The starting design was a helical minibinder of 94 residues, modelled against a PA domain-containing protein. Its fourth helix lay across a target helix and the neighbouring loops, with other parts of the binder closing in on either side. All structures here were computed, and every effect reflects how a prediction rated the interface, so none of it was measured.

Target sequence: MVMKKQPTDIIYSFILYTFHLSSYVVLTYGGANTLHLMDGTSTAEIINGDIFFEIVDPVELEYTYRIRPAKDFGAPFNESFHVKNIPLVPVNPRYGCKAPDNLDDVEGNVAFVERGECSFKTKCIVAEKAGAKAVIISDIDHSSEDYFIEMIDDNTNEEVNIPAAYLMGKNGLMIMKTLQRLNRNYAIINLPVNLTFTPVHKMNQPPWLGW

Starting binder: MELEELLQKLKQDGFDPAEFAKENGRTEEELRALAEALYRKGKEEGKSEKEIYQRVYYLLVMADDPEALARFREFLGVPPLTEEERRRDRALSA

Computed backbone of the complex, before any changes:
């Protein structure tokens, strides 16, 4: 790869002399080079840490959705955390990097935030300051890939005291498009729902997972 | 519920296949054929009327995405696009 000349390849001493380009990606915008860590993982199976929520309104989204809690920041989804018939509110601006313009909708409810533009932890801090009870983050732009994301702390000293979880695959896109077409500002959810002993074929999963 | 009743219910809920076809440069016949395929597949699988409605609804939600519709045709085992339909898709993608 001509990338030796290119600013993209960095810069590890002994290992790099084999011209091995590791898993890192160099992003050049405005001339700056940035090393990004891959934060994706393999296709998801139900594991001990995964939890579910259900949408109860609108009927068009009335399914059960798997989410993965943040690993090393945020409050746990423990036995004392249960919310019923509560709004799931897409924040505006959508990336959740600034205080939401729709604060009245977010306060006391569950924030729905797009991945991108700032760290996952920043999104949660912003949502917590807006009064959200929990945060669900989804990747709208890359929604066609079915894998879970391990949300990583950005190593700042700020604390997140609400639960946060990642919503995989097309689910975030389908929720957003459906709410927009219905001219709805939010969905109504129950979080968590217990599917521990529910067979896969009875989980009422969204119909688009096989598309 | 019969297919016509399902389509009428979608129309009453603000999801008119004719309007979605126009907005996305498709014929109403095209979307209706896919909706019928979803209806038939759901009936064969023993799915509830609610589930069949939701599948057809999501066909309409995805009608603006040629890639999604192509995968959807493959999932349903329906014939590929006609020459006229392919020409329209290319024009819309340009």
């Amino acid at each position: 790869m001509v990338m030796k000349k290119q600013p993209t390849d960095i810069i590890y001493s002994f290992i790099l002399y084999t011209f091995h380009l590791s898993s890192y990606v160099v992003l050049t915008y405005g001339g700056a080079n940035t090393l990004h860590l891959m934060d994706g993982t393999s296709t998801a199976e139900i594991i001990n840490g995964d939890i579910f929520f259900e949408i109860v309104d609108p009927v068009e989204l009335e399914y059960t959705y798997r989410i993965r809690p943040a690993k090393d920041f945020g409050a746990p989804f423990n036995e004392s955390f249960h919310v019923k018939n509560i709004p799931l509110v897409p924040v505006n601006p959508r990336y959740g990097c600034k205080a939401p313009d729709n604060l009245d909708d977010v306060e006391g409810n569950v924030a729905f935030v797009e991945r991108g533009e700032c760290s996952f932890k920043t999104k949660c801090i912003v949502a917590e300051k807006a009064g959200a009870k929990a945060v669900i983050i989804s990747d709208i732009d890359h929604s066609s890939e079915d894998y879970f994301i391990e949300m990583i702390d950005d190593n700042t000293n700020e604390e997140v005291n609400i639960p946060a979880a990642y919503l995989m695959g097309k689910n975030g896109l389908m929720i957003m498009k459906t709410l927009q077409r219905l001219n709805r500002n939010y969905a109504i959810i129950n979080l968590p729902v217990n599917l521990t002993f529910t067979p896969v074929h009875k989980m009422n999963q969204p119909p688009w997972l096989g598309w | 519920m019969e297919l016509e009743e399902l389509l009428q219910k979608l129309k009453q809920d603000g999801f008119d296949p004719a309007e979605f076809a126009k907005e996305n440069g498709r014929t109403e016949e095209e979307l209706r054929a896919l909706a019928e395929a979803l209806y038939r597949k759901g009936k064969e699988e023993g799915k509830s009327e609610k589930e069949i409605y939701q599948r057809v609804y999501y066909l309409l939600v995805m009608a603006d995405d040629p890639e999604a519709l192509a995968r959807f045709r493959e999932f349903l085992g329906v014939p590929p696009l006609t020459e006229e339909e392919r020409r329209r898709d290319r024009a819309l993608s340009a």

At the centre, binder Tyr58 rested against target Met174, Trp208 and Trp211, flanked by binder Tyr57, Val61 and Met62. Binder Lys50 and Asp64 formed salt bridges with target Glu62 and Lys177, respectively. Like charges also met: binder Asp13 lay near target Glu60, and binder Arg71 near target Lys170. Each step applied one or more swaps to the running best, initially this design, and was compared with it.

Step 1 was Phe72→Tyr in helix 5, where the phenylalanine leaned on target Trp211. The result was a predicted loss. The variant could not be placed on the target with confidence, so its contacts were unknown. One possibility is that the added hydroxyl was poorly accommodated beside the tryptophan.

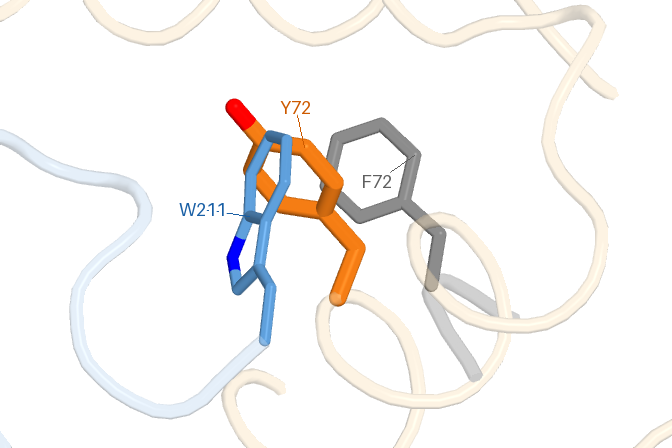
Phe72→Tyr beside target Trp211, with the old side chain in gray, the new one in orange and the target in blue. Here and below, any dashes link polar atoms that lie close in one sampled model; the description keeps to bonds found in a majority of the models.

Step 2 combined Tyr58→Arg/Phe72→Leu. Besides its nonpolar contacts, Tyr58 hydrogen-bonded to the backbone of target Glu60, and both old rings touched target Trp211. This variant was a poorer predicted binder. No reliable pose emerged. Removing both aromatics and bringing a charge to a hydrophobic patch could explain that, although the swaps were not separated.

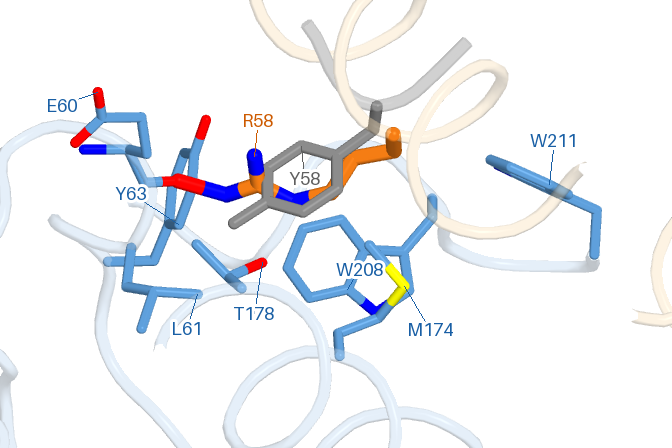
Tyr58→Arg among target Glu60, Met174, Trp208 and Trp211.

In step 3, Gln54→His/Tyr58→Lys changed the same tyrosine along with a helix 4 glutamine that lay against target Tyr63 and hydrogen-bonded to it. The pair was predicted to weaken binding. Its placement was uncertain too. Lysine probably could not stand in for a broad aromatic face, but the histidine may have contributed.

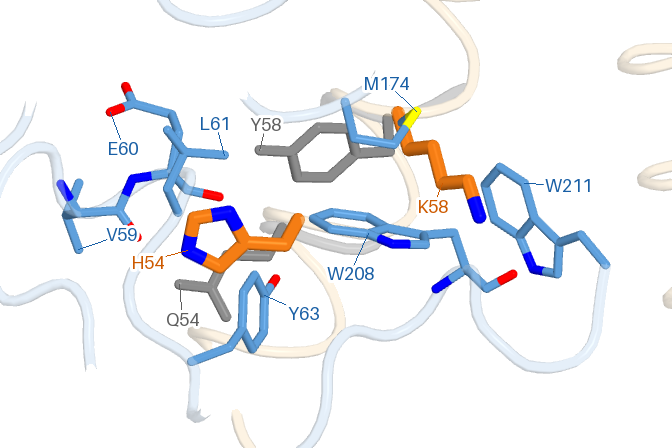
Gln54→His/Tyr58→Lys laid onto the earlier pose, near target Glu60, Tyr63, Met174 and Trp211.

Step 4 tried Phe20→Ala/Tyr57→Phe. Phe20, in helix 2, rested on target Arg181, while Tyr57 contacted target Glu60 and Thr178. Predicted affinity was about the same, and the starting design stayed the running best. Ala20 made no lasting contact, whereas Phe57 kept the tyrosine's partners and added target Leu182. Binder Lys50 also reached target Val59. Either the Phe20 ring and Tyr57 hydroxyl mattered little, or the new contacts offset their removal.

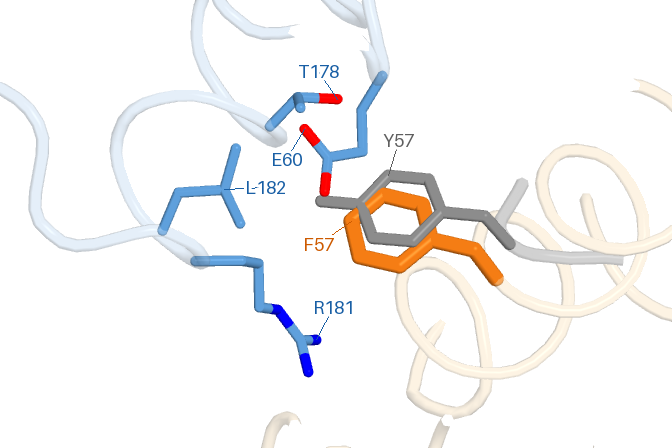
Tyr57→Phe with target Glu60, Thr178, Arg181 and Leu182.

Step 5, Glu2→Arg/Glu5→Arg, reversed two charges near the binder's N-terminus, where neither residue had a consistent target partner. Predicted affinity decreased. The pose became uncertain, and direct contacts do not explain why. Acidic residues tend to stabilize the beginning of a helix, so an effect on the binder's own fold is conceivable.

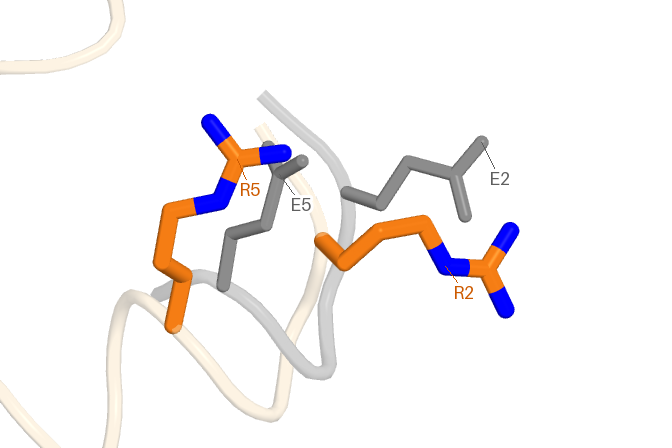
Glu2→Arg/Glu5→Arg, with no target residue near enough to be drawn.

Step 6 returned to helix 4 with Gln54→Ile/Met62→Tyr. The glutamine had engaged target Tyr63, and the methionine lay against target Met174. Together the swaps were predicted to destabilize the complex. There was no trustworthy pose to inspect, but isoleucine cannot make glutamine's side-chain hydrogen bond, and a rigid ring may fit badly where a flexible methionine sat.

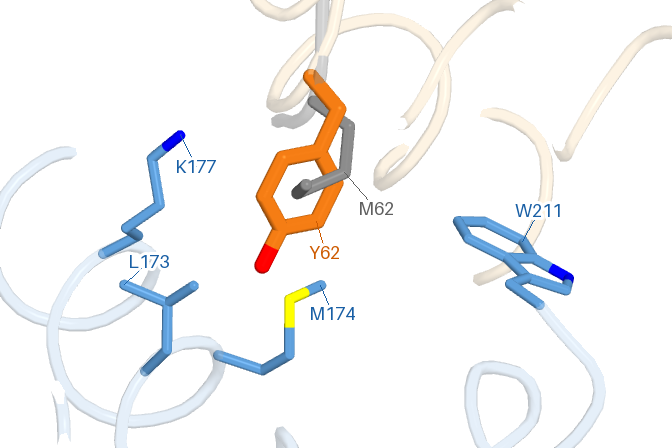
Met62→Tyr laid onto the earlier pose, with target Leu173, Met174, Lys177 and Trp211.

Step 7 was Phe15→Tyr/Met62→Trp, replacing a loop phenylalanine that touched target Arg181 and Leu182 as well as the methionine facing target Met174. It gave a predicted loss, leaving the running best unchanged. The binding geometry was again unresolved. Crowding at position 62 and added polarity at position 15 were both plausible causes.

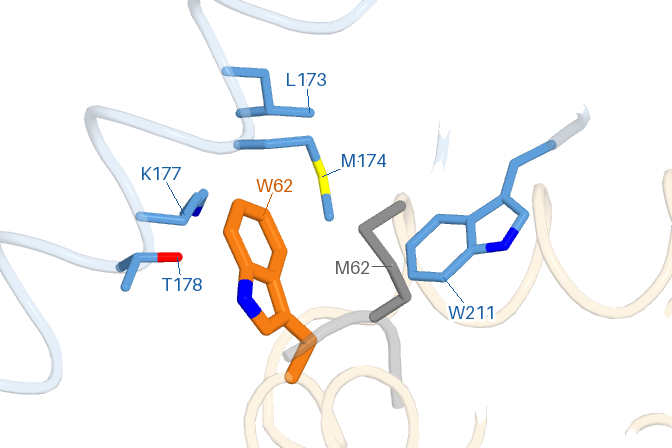
Met62→Trp near target Leu173, Met174, Lys177 and Trp211.

Step 8 introduced Asp13→Ala/Phe20→Glu. Asp13, in helix 1, had held its negative charge close to target Glu60, and Phe20 had covered part of target Arg181. The outcome was a large predicted gain, and this variant became the running best.

Ala13 only grazed target Glu60 and Leu182, while Glu20 formed a salt bridge with target Arg181. The pose shifted: binder Tyr53 gained a hydrogen bond to target Glu60, and binder Lys50 and Arg71 settled against target Val59 and Trp211, respectively. Binder Gln54 lost its hydrogen bond to target Tyr63. Relief of the repulsion between the two acids probably helped, perhaps together with the new salt bridge, but neither swap was made alone.

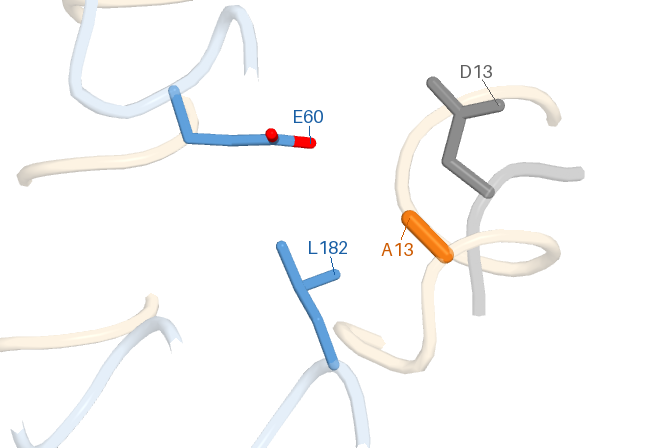
Asp13→Ala next to target Glu60 and Leu182.

Step 9 made the single swap Glu20→Ile, replacing the salt-bridge partner of target Arg181. Predicted binding hardly changed, so the running best kept Glu20. Ile20 lay against the arginine, and in a shifted pose binder Glu23 took over the salt bridge. Binder Gln54 also regained its hydrogen bond to target Tyr63. An acid at position 20 thus appeared dispensable, which indirectly suggests that removing Asp13 mattered more in step 8.

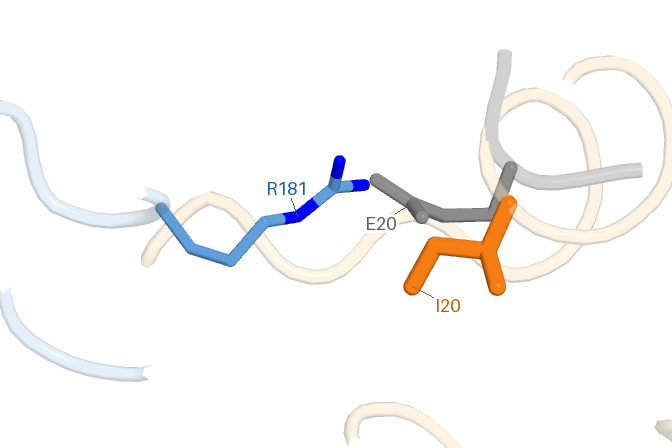
Glu20→Ile facing target Arg181.

Step 10 paired Glu20→Ile/Tyr58→Arg. In the running best, Glu20 bridged to target Arg181, and Tyr58 nestled among target Met174, Pro207, Trp208 and Trp211. This was a far poorer predicted binder. Ile20 again touched the arginine, and in the shifted pose Arg58 reached the proline and both tryptophans but lost Met174. Because Glu20→Ile alone had been neutral, the loss pointed to Tyr58→Arg. The hydrophobic pocket apparently suited an uncharged ring much better than a flexible cation, consistent with steps 2 and 3.

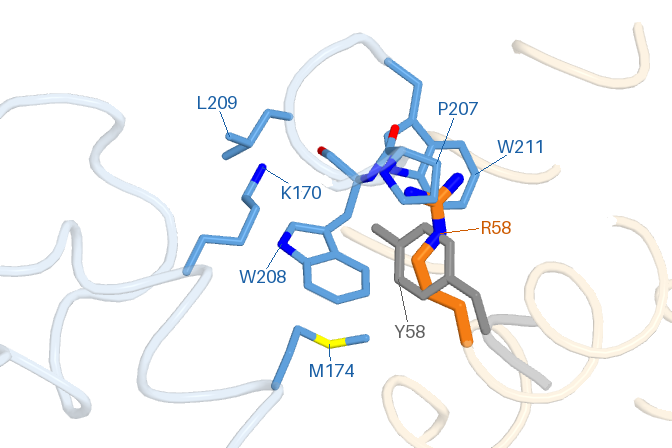
Tyr58→Arg with target Lys170, Met174, Pro207, Trp208 and Trp211.

Step 11, Met62→Arg, changed only the side chain resting on target Met174. It was predicted to weaken binding. Arg62 still touched that methionine but brought its charge close to target Lys177. As the pose moved, binder Val61 lost a backbone hydrogen bond to that lysine, and binder Tyr58 drew away from target Pro207. Repulsion was a likely contributor. Since the variants with tyrosine or tryptophan here had also fared worse, the site may prefer a side chain that is both slim and neutral.

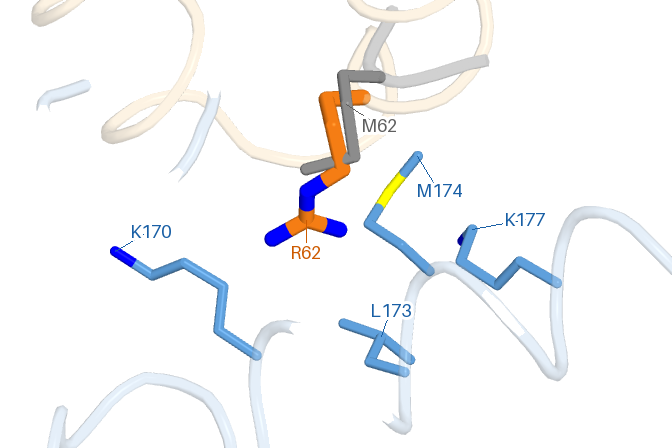
Met62→Arg among target Lys170, Leu173, Met174 and Lys177.

Step 12 tried Phe15→Tyr/Tyr53→Trp. Phe15 contacted target Arg181 and Leu182, while Tyr53, in helix 4, both leaned on target Glu60 and hydrogen-bonded to it. Predicted affinity decreased sharply. The binder adopted a different pose, in which Tyr15 kept the arginine but not the leucine, and Trp53 touched Glu60 without the hydrogen bond. Either swap could have upset this side of the interface, since both enlarged a side chain and altered its hydrogen-bonding options.

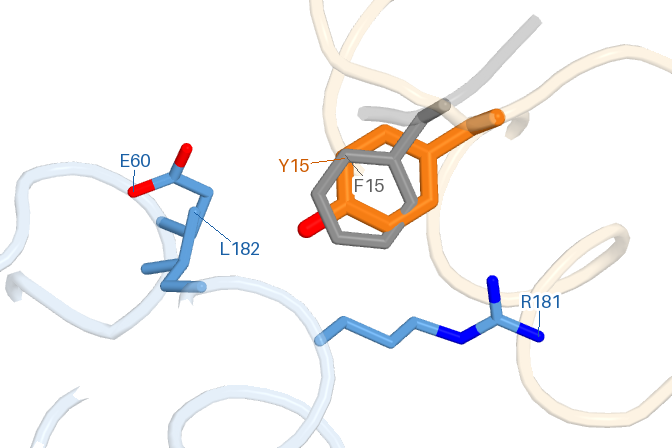
Phe15→Tyr beside target Glu60, Arg181 and Leu182.

In step 13, Arg71→Val replaced a helix 5 residue that lay along target Trp211 and hydrogen-bonded to the backbone of target Gly210. The swap was predicted to destabilize the complex greatly. Val71 found no regular partner, the pose shifted, and binder Phe15 came away from target Leu182. Arginine can cover an indole ring while donating hydrogen bonds from its tip, and short, branched valine probably could not hold the target's C-terminus that way.

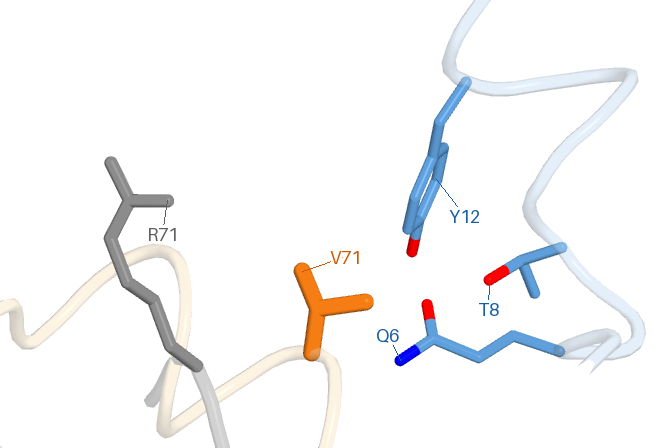
Arg71→Val with the old binder laid onto the new pose, alongside target Gln6, Thr8 and Tyr12.

Step 14 was Tyr53→His/Ala68→Ser. Tyr53 supplied its ring and hydroxyl to target Glu60, and Ala68, in helix 5, just brushed target Trp211. A large predicted loss followed. The variant had no dependable placement. Histidine may have been too short to reproduce the tyrosine's hydrogen bond, which tryptophan had also failed to keep, but a cost from the serine could not be excluded.

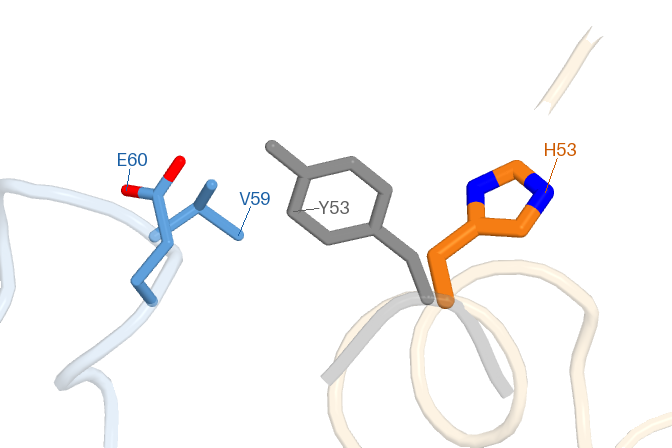
Tyr53→His laid onto the earlier pose, near target Val59 and Glu60.

Step 15, Tyr57→Ala, trimmed a helix 4 ring that contacted target Glu60 and Thr178 and hydrogen-bonded to the threonine. Predicted affinity increased, making this the new running best. Ala57 retained only the Glu60 contact, but the pose adjusted so that binder Phe15 reached target Glu60 and Thr178, and binder Leu38, in helix 3, met target Trp211. The ring may have been propping the surfaces apart despite its own contacts. That would also fit the neutral step 4, where phenylalanine preserved the bulk.

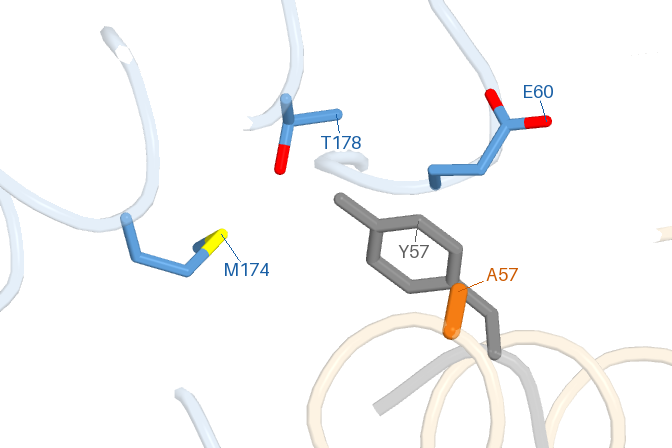
Tyr57→Ala with target Glu60, Met174 and Thr178.

Step 16 applied Glu20→Ile/Phe72→Leu. The glutamate lay against target Arg181 in a salt bridge, and the phenylalanine touched target Trp211. The pair was predicted to strengthen binding, and both swaps entered the running best. Ile20 and Leu72 kept the same partners through nonpolar contact, so the contacts offer little explanation. Leucine may have fitted the adjusted pose better, but the neutral result for Glu20→Ile came before Tyr57→Ala, so neither swap can take sole credit.

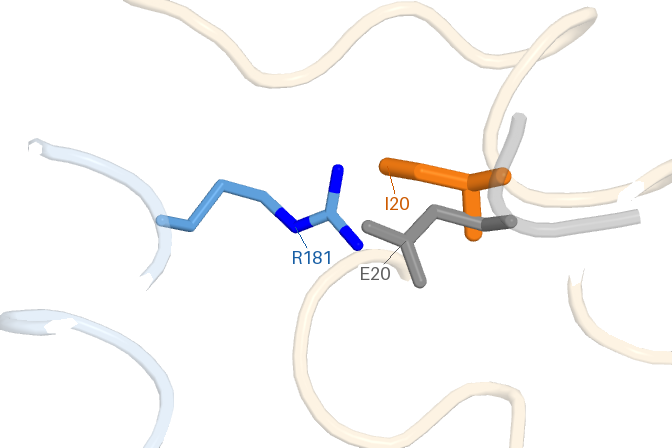
Glu20→Ile alongside target Arg181.

Step 17 combined Phe15→Leu/Ala68→Thr. By then Phe15 contacted target Glu60, Arg181 and Leu182, and Ala68 was only just within reach of target Lys170. Predicted affinity stayed roughly level, and the swaps were not kept. Thr68 hydrogen-bonded to the lysine, while Leu15 lost Glu60. Binder Asp65 gave up its salt bridge to target Lys170, binder Met62 lost contact with target Lys170 and Met174, and binder Arg71 came near the lysine's like charge. The new hydrogen bond may simply have balanced those costs.

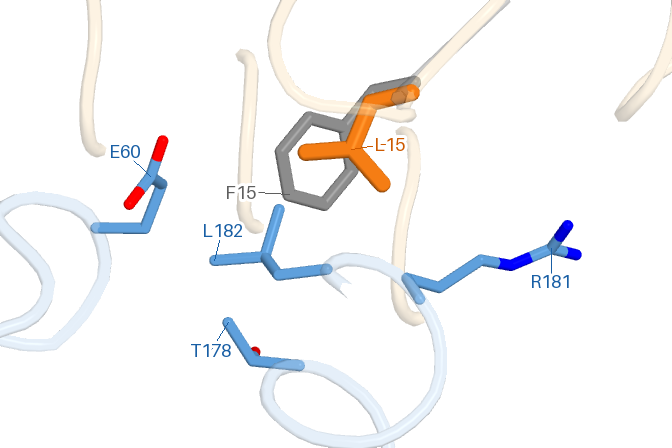
Phe15→Leu among target Glu60, Thr178, Arg181 and Leu182.

The best design overall was the one from step 16, carrying Asp13→Ala/Phe20→Ile/Tyr57→Ala/Phe72→Leu relative to the start. It was a far better predicted binder than the starting design, and its interface was modelled with confidence.

Final binder: MELEELLQKLKQAGFDPAEIAKENGRTEEELRALAEALYRKGKEEGKSEKEIYQRVAYLLVMADDPEALARLREFLGVPPLTEEERRRDRALSA

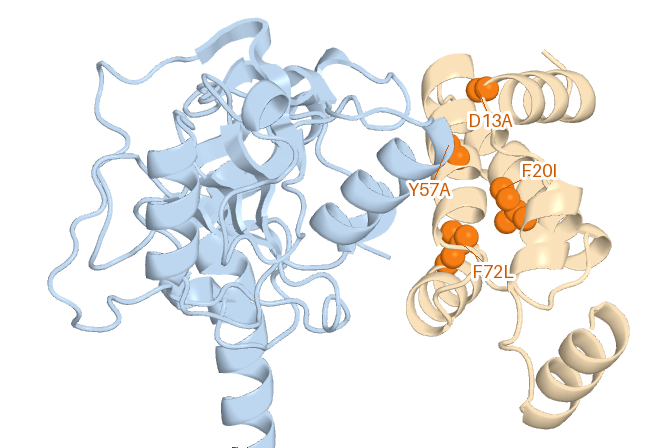
The whole final complex, with the target in pale blue, the binder in pale orange and the side chains that differ from the start as orange spheres.

Against this target, the predictions favored a nonpolar centre over target Met174, Trp208 and Trp211. On the binder, that meant an aromatic Tyr58 and a slim, neutral Met62, with Val61 alongside. Target Trp211 was further enclosed by binder Leu38, Arg55, Leu72 and Phe75, and by Arg71, whose long, hydrogen-bonding side chain appeared especially important. Near target Glu60, the preferred binder arrangement was a tyrosine donor at 53, a small residue at 57 and no acid at 13. Hydrophobic side chains at binder positions 15 and 20 suited the surface around target Arg181, although position 20 was tolerant. Around the edge, binder Glu23, Lys50, Asp64, Asp65 and Arg71 paired with target Arg181, Glu62, Lys177, Lys170 and Asp146, respectively, though those salt bridges were not individually tested.

The clearest things to avoid in the binder, by these predictions, were a positive charge at 58 or 62, a short side chain at 71 and tyrosine at 72. Large rings at 62, tyrosine at 15, replacements for Tyr53 or Gln54, and arginines near the N-terminus were also disfavored, but only on the evidence of paired swaps.